Interviewer: The target is the NIF system FeS cluster assembly NifU C-terminal domain-containing protein from unclassified Chloroflexota.

Target sequence: MEDRVEKIIDKVRPAFGVNIVELVTIRDGVVEVRVIPSACAAGISQETVLLLLEEQIKEEMPEIKEVVAVEA

Starting nanobody: QVQLQESGGGSVQAGGSLRLSCVASGSLSSLKMTDWYRQAPGKQRELVAGIFRSGRIFYGDFVKGRFTISRDNAKNTVYLQMDSLKPEDTAVYYCAALRIRGDELGEMYWGHGTQVTVSS

In silico complex, binder last:
Amino acid sequence: MEDRVEKIIDKVRPAFGVNIVELVTIRDGVVEVRVIPSACAAGISQETVLLLLEEQIKEEMPEIKEVVAVEA
Amino acid sequence: QVQLQESGGGSVQAGGSLRLSCVASGSLSSLKMTDWYRQAPGKQRELVAGIFRSGRIFYGDFVKGRFTISRDNAKNTVYLQMDSLKPEDTAVYYCAALRIRGDELGEMYWGHGTQVTVSS
């Protein structure tokens, strides 16, 4: 399951700008990621990154309920 | 491989409106999403709005209901309606698209940009 989510993150990565997204865990249909903004981030908020990820993840893995960010 | 062409830019006074268009060379249904970005002189490019193939729409924080994204799949065109324009909206506006095909990495495509100038 983690491997498949990592591939999905890679598919959407070109749309993240310079934000770094790391998979933390998957539990009970919830994907937890860490979003690490760059000082040079191009006006793409954490909420937008999560939205992009969630849209693709739910399309490929309909069993996933939501994607959330966790603190470092 | 995907070509995007913006149009509709120009000069307006503050409080005015403009509608930008972006025509894609292929079917919009082949793209995961189509977006508008902008870049002002000396600033980094920032997201304005986007629309997924599914029809789900999202906006950048600064928009606050002043801009509306829409599309016409029959014309392979995405629109940005910009109302209540302010001088700080002055920028080059770029159309962009994300294509995802099967297990391949995603690819971002960019248009050449159209200038929007808002005078006080």

Designer: Every structure and binding outcome here comes from a model's predictions, not from experimental measurement.

Interviewer: In the binder's CDR3, I100 rests against target K11 and Q56, and L105 against target D10. What does I100P+L105M do?

Designer: It is predicted to be deleterious, so the starting design remains the current lead. The mutant cannot be placed reliably on the target. Proline may distort the loop, but its effect cannot be separated from methionine's.

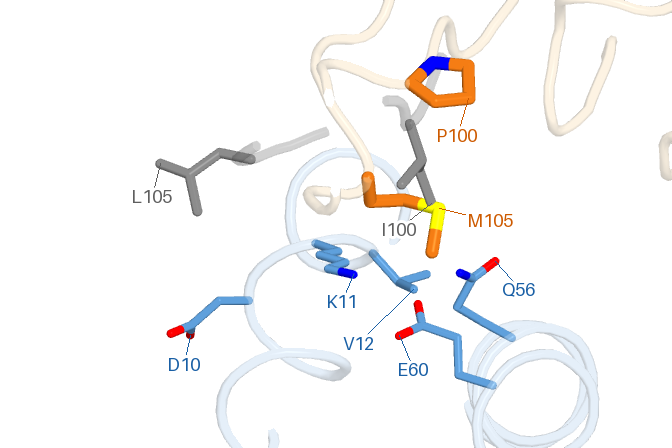
I100P+L105M overlaid on the earlier pose near target D10, K11 and Q56, with old side chains gray, new ones orange and target residues blue. Only one of the repeated predictions is pictured each time, with dashes for its possible hydrogen bonds; the text follows the consensus of the predictions, so the two can differ.

Interviewer: E104 in CDR3 only grazes target K11. What about E104D?

Designer: The prediction is neutral, and E104 stays. Aspartate grazes K11 too, so shortening this peripheral acid probably matters little.

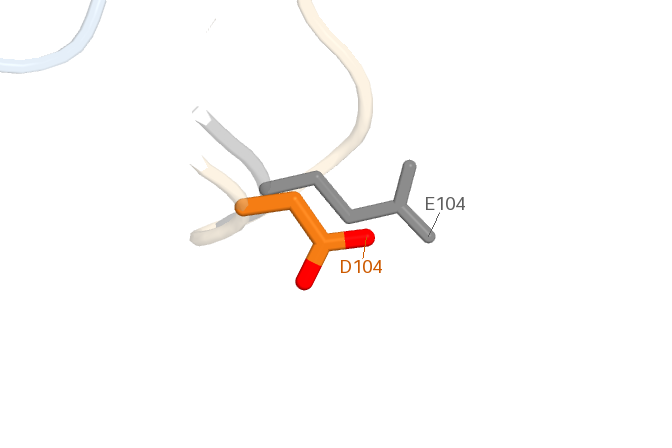
E104D, with no target residue near enough to draw.

Interviewer: And L105K, replacing the leucine against target D10?

Designer: That is a predicted gain, and becomes the current lead. Lysine only brushes target D10 and K11, while binder L98 picks up target V12. A positive charge may suit the vicinity of D10, though no salt bridge appears.

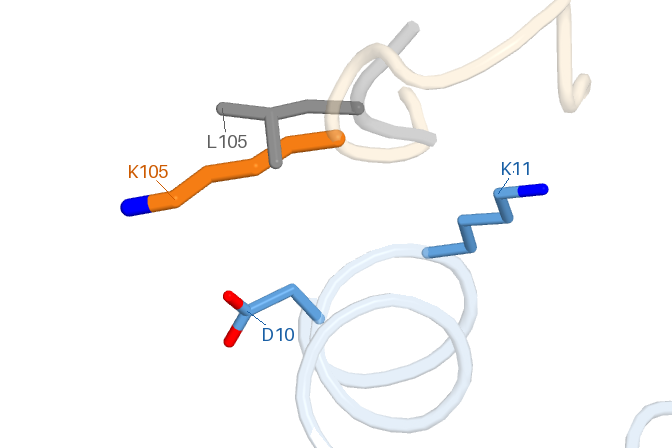
L105K beside target D10 and K11.

Interviewer: In CDR1, K32 touches target E55, hydrogen-bonds to Q56 and pairs with E59, while binder T34 has no stable contact. F52 in CDR2 covers target L51, L52 and E55. How does K32F+T34V+F52V fare?

Designer: It is predicted to be beneficial, and all three substitutions carry forward. F32 lies against target V12, L52, E55 and Q56. Binder V52 keeps target L51 and E55, and binder V34 stays out of steady contact. Covering hydrophobic surface plausibly outweighs the lost polar bonds, but this mutant alone cannot assign the credit.

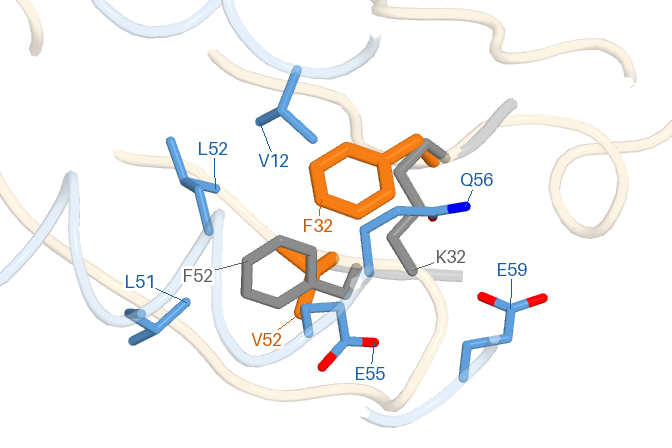
K32F and F52V with target V12, L51, L52, E55, Q56 and E59.

Interviewer: In CDR3, L98 now sits against target P14, and binder E107 has no regular partner. What comes of L98F+E107T?

Designer: A predicted gain, making this the current lead. F98 spans target V12, P14 and A15, whereas binder T107 finds no partner either. The ring probably covers this nonpolar patch more fully, although the substitutions come together.

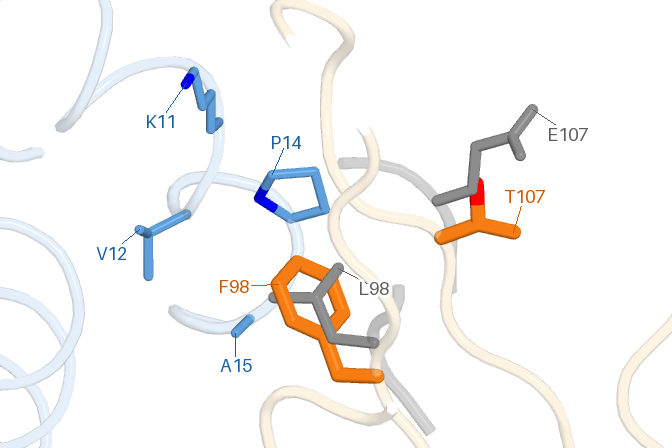
L98F+E107T with target K11, V12, P14 and A15.

Interviewer: F58 in CDR2 lies on target T48, L51 and L52. Does F58Y change anything?

Designer: It is predicted to be neutral, so F58 stays. Tyrosine meets the same residues, suggesting that the ring does the work and the hydroxyl is simply tolerated.

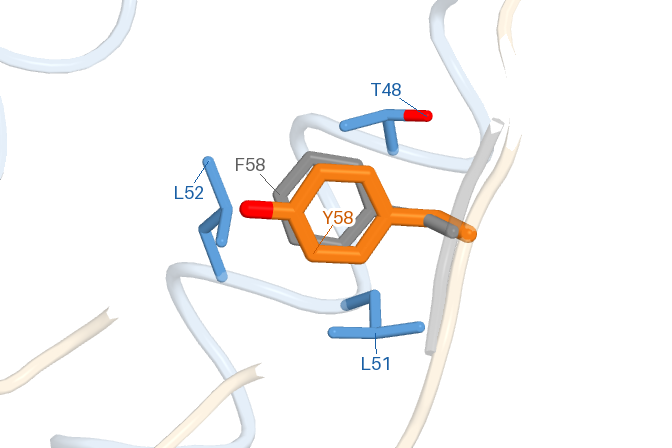
F58Y against target T48, L51 and L52.

Interviewer: F32K+F58I changes that same ring and the one on target L52, E55 and Q56. What happens?

Designer: The predicted loss is large. K32 recovers its bonds to target Q56 and E59, and binder I58 touches target E47, T48 and L51. Neither reaches target L52, so uncovering that leucine may be the cost.

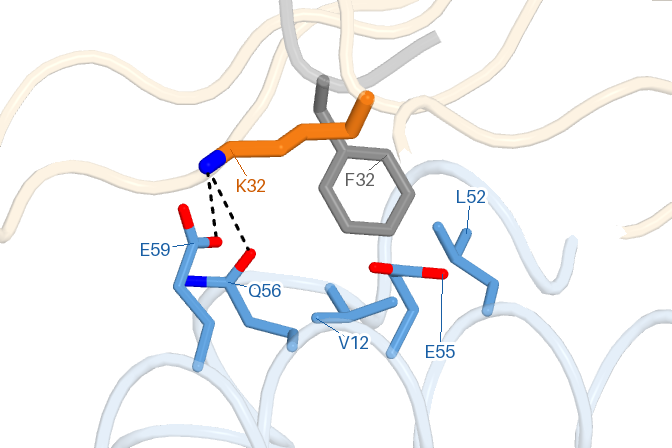
F32K with target V12, L52, E55, Q56 and E59.

Interviewer: What about F98N, at the ring covering target V12, P14 and A15?

Designer: It is predicted to be deleterious. Asparagine just skims P14 and A15. A small polar amide seems a poor match for this patch, which supports a role for F98 in the earlier gain.

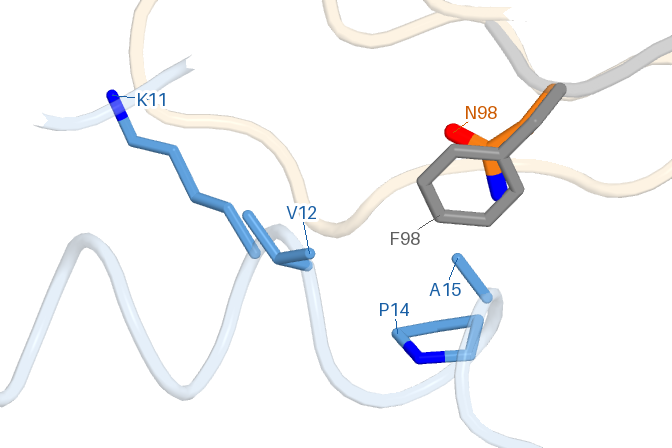
F98N near target V12, P14 and A15.

Interviewer: Back at F32, on target L52, E55 and Q56, how does F32L do?

Designer: It brings a large predicted loss. Leucine touches target V12, E55 and Q56 but misses L52, and binder F58 loses that contact too. Hydrophobicity alone appears insufficient; the ring's size and shape probably matter.

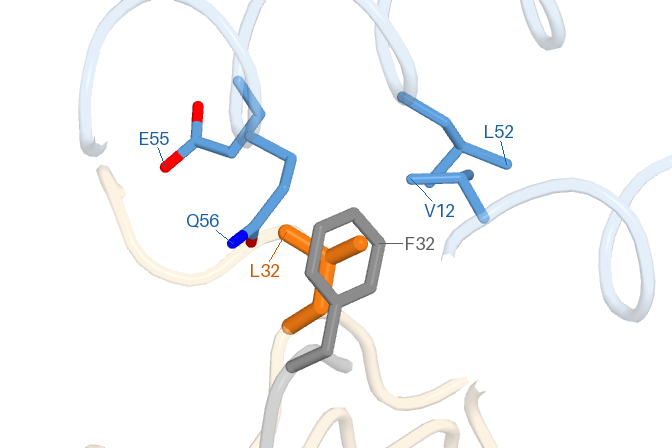
F32L among target V12, L52, E55 and Q56.

Interviewer: In the current lead's CDR3, I100 meets target K11 and Q56, K105 rests on target P14, and M108 grazes target A15. What does I100N+K105R+M108K give?

Designer: It is predicted to be strongly deleterious. N100 hydrogen-bonds to target Q56, and K108 has no lasting contact. R105 keeps target P14 and pairs with D10, but approaches the positive R13. Binder D103 also loses its salt bridge to target K11. Repulsion and a looser hold on K11 could both contribute.

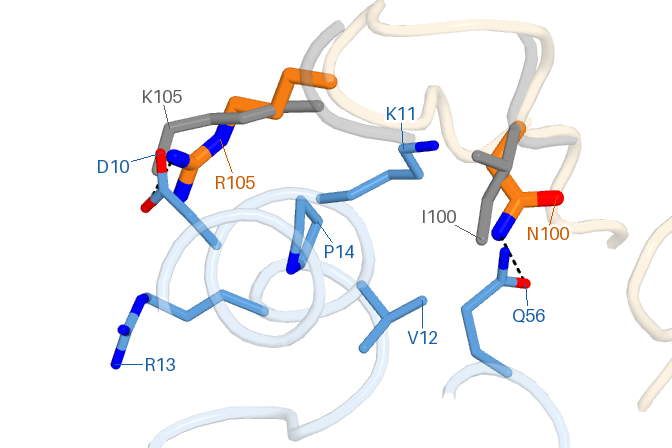
I100N and K105R with target D10, K11, R13, P14 and Q56.

Interviewer: F32 covers target L52, E55 and Q56; in CDR2, R53 pairs with target E59 and S54 hydrogen-bonds to target E55. And F32Y+R53S+S54H?

Designer: A large loss is predicted. Y32 touches target Q56 and bonds to its backbone, but leaves L52. Binder S53 loses the salt bridge, and H54 leans on target E59 instead of bonding to E55. Any of these changes might be responsible.

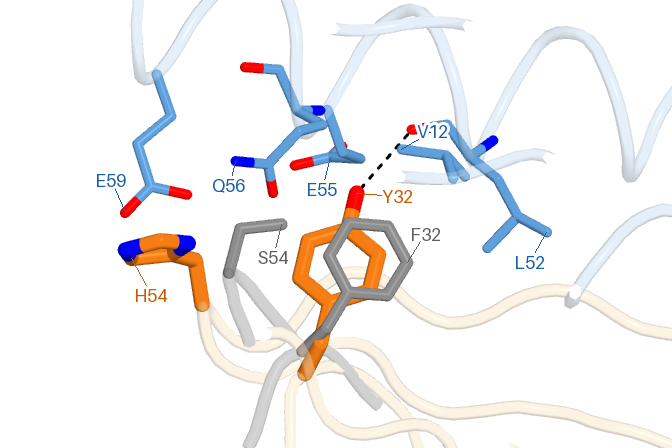
F32Y and S54H near target L52, E55, Q56 and E59.

Interviewer: With F58 on target T48, L51 and L52, and M108 skimming target A15, what does F58L+M108W do?

Designer: This pair is predicted to be strongly deleterious. Binder L58 hardly reaches target T48 and L51, while W108 contacts target A15 and bonds to the P14 backbone. Lost aromatic packing is a plausible cause, but the bulky tryptophan may share the blame.

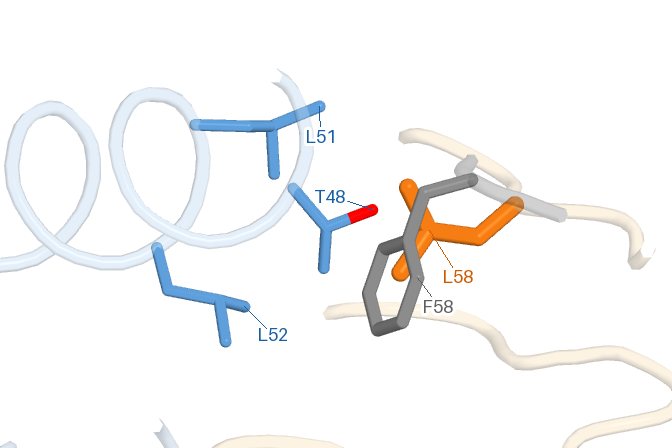
F58L beside target T48, L51 and L52.

Interviewer: R56 in CDR2 lies on target L51 and pairs with E54. F98 covers target V12, P14 and A15, and I100 meets target K11 and Q56. How about R56I+F98L+I100T?

Designer: The result is a large predicted loss. I56 touches target L51 and E55 without a salt bridge, L98 misses target A15, and T100 keeps both partners while adding a hydrogen bond to target Q56. Binder V52 and F58 also let go of target L51, so the damage may be spread out.

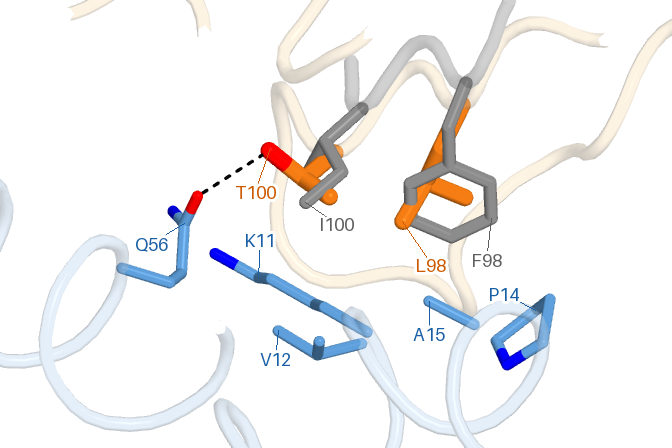
F98L and I100T with target K11, V12, P14, A15 and Q56.

Interviewer: In CDR3, E104 brushes target K11, and G106 bonds to it backbone to backbone. What follows from E104Y+G106Q?

Designer: It is predicted to be strongly deleterious. No dependable pose emerges, so there are no contacts to interpret. Glycine may allow a backbone shape that glutamine disfavors, though tyrosine's effect is unresolved.

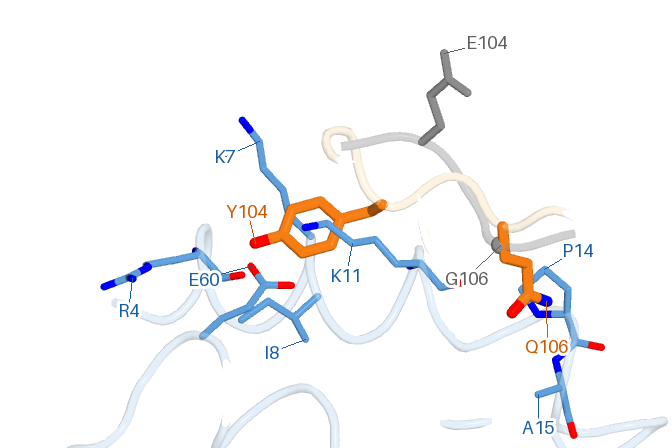
E104Y+G106Q overlaid on the earlier pose, near target K7, K11, P14 and A15.

Interviewer: I57 in CDR2 grazes target L51. In CDR3, G102 holds target K11 through a backbone hydrogen bond, and D103 holds it through a salt bridge. What of I57F+G102I+D103S?

Designer: That gives a predicted loss. F57 remains marginal and I102 keeps the backbone bond, but S103 has no steady partner. The missing charge pair is a likely contributor, though it is not isolated.

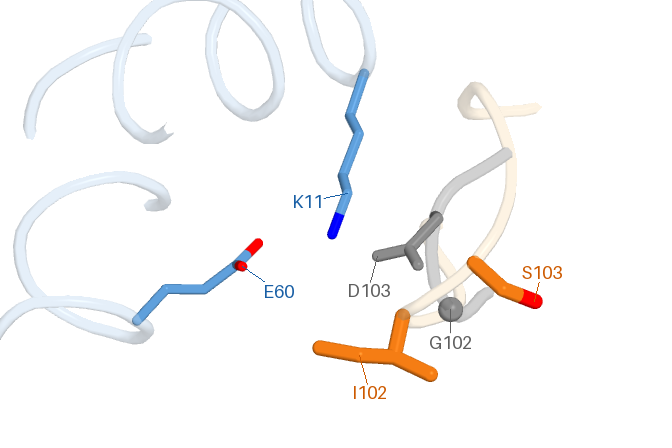
G102I and D103S near target K11 and E60.

Interviewer: R56I+D103T changes the arginine on target L51 and E54 and the aspartate paired with target K11. What is the prediction?

Designer: A large predicted loss. I56 rests on target L51 and E55, and T103 scarcely reaches target K11. Both salt bridges disappear, along with a backbone hydrogen bond between binder S54 and target E55. Nonpolar contact apparently cannot replace them.

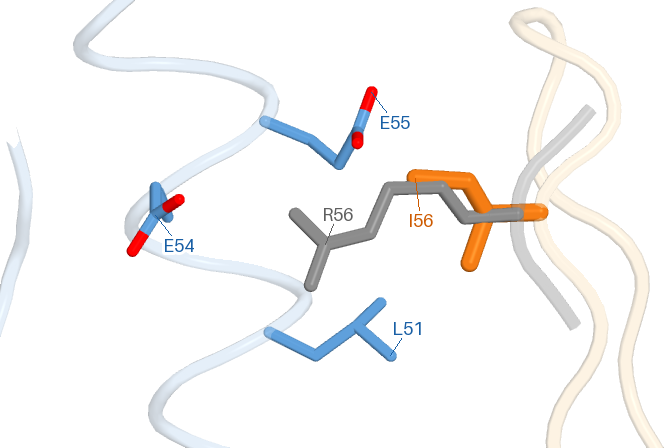
R56I with target L51, E54 and E55.

Interviewer: M108 makes only glancing contact with target A15. What does M108A do?

Designer: It is predicted to be strongly deleterious. Alanine still grazes A15, but the binder shifts: framework Y37 gains target I44 and T48, while framework L47 loses target A42 and I44. The local contact doesn't explain the loss; methionine may support the binder's own shape.

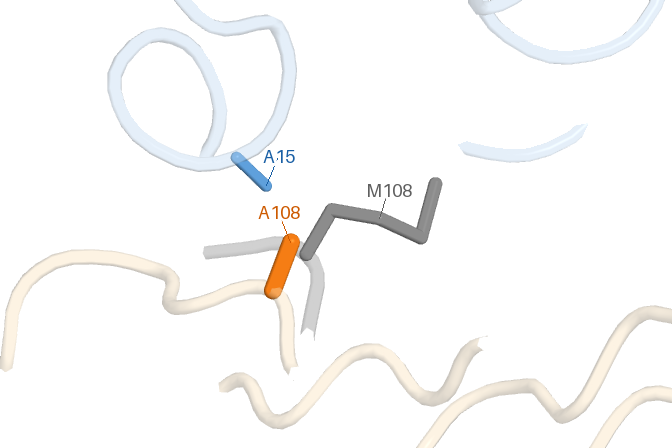
M108A near target A15, with the earlier binder overlaid on the new pose.

Interviewer: Which design comes out best overall?

Designer: The one carrying K32F+T34V+F52V+L98F+L105K+E107T, a large predicted gain over the start, with a confidently modelled interface.

Its sequence: QVQLQESGGGSVQAGGSLRLSCVASGSLSSLFMVDWYRQAPGKQRELVAGIVRSGRIFYGDFVKGRFTISRDNAKNTVYLQMDSLKPEDTAVYYCAAFRIRGDEKGTMYWGHGTQVTVSS

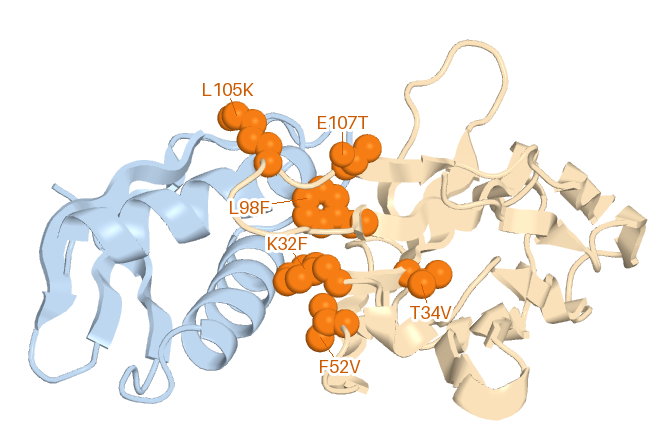
The whole final complex, with the target pale blue, the binder pale orange and side chains that differ from the start as orange spheres.

Interviewer: What does this target want from a binder?

Designer: The predictions favor aromatic rings on its nonpolar helical surfaces. That means phenylalanine at binder position 32 against target L52, phenylalanine or tyrosine at 58 over target T48, L51 and L52, and phenylalanine at 98 over target V12, P14 and A15.

Around these, the favored design keeps salt bridges from binder R53, R56 and D103 to target E59, E54 and K11 respectively, and hydrogen bonds from binder S54 to target E55. Its CDR3 also holds target K11 through I100 and backbone bonds at G102 and G106. Support for these contacts comes from combined substitutions, whereas lysine over leucine at 105 is a predicted gain by itself.

The predictions argue against trading the rings for aliphatic or polar side chains, stripping the charge pairs, or, more tentatively, constraining the CDR3 backbone. They also favor keeping binder M108, however little of the target it touches.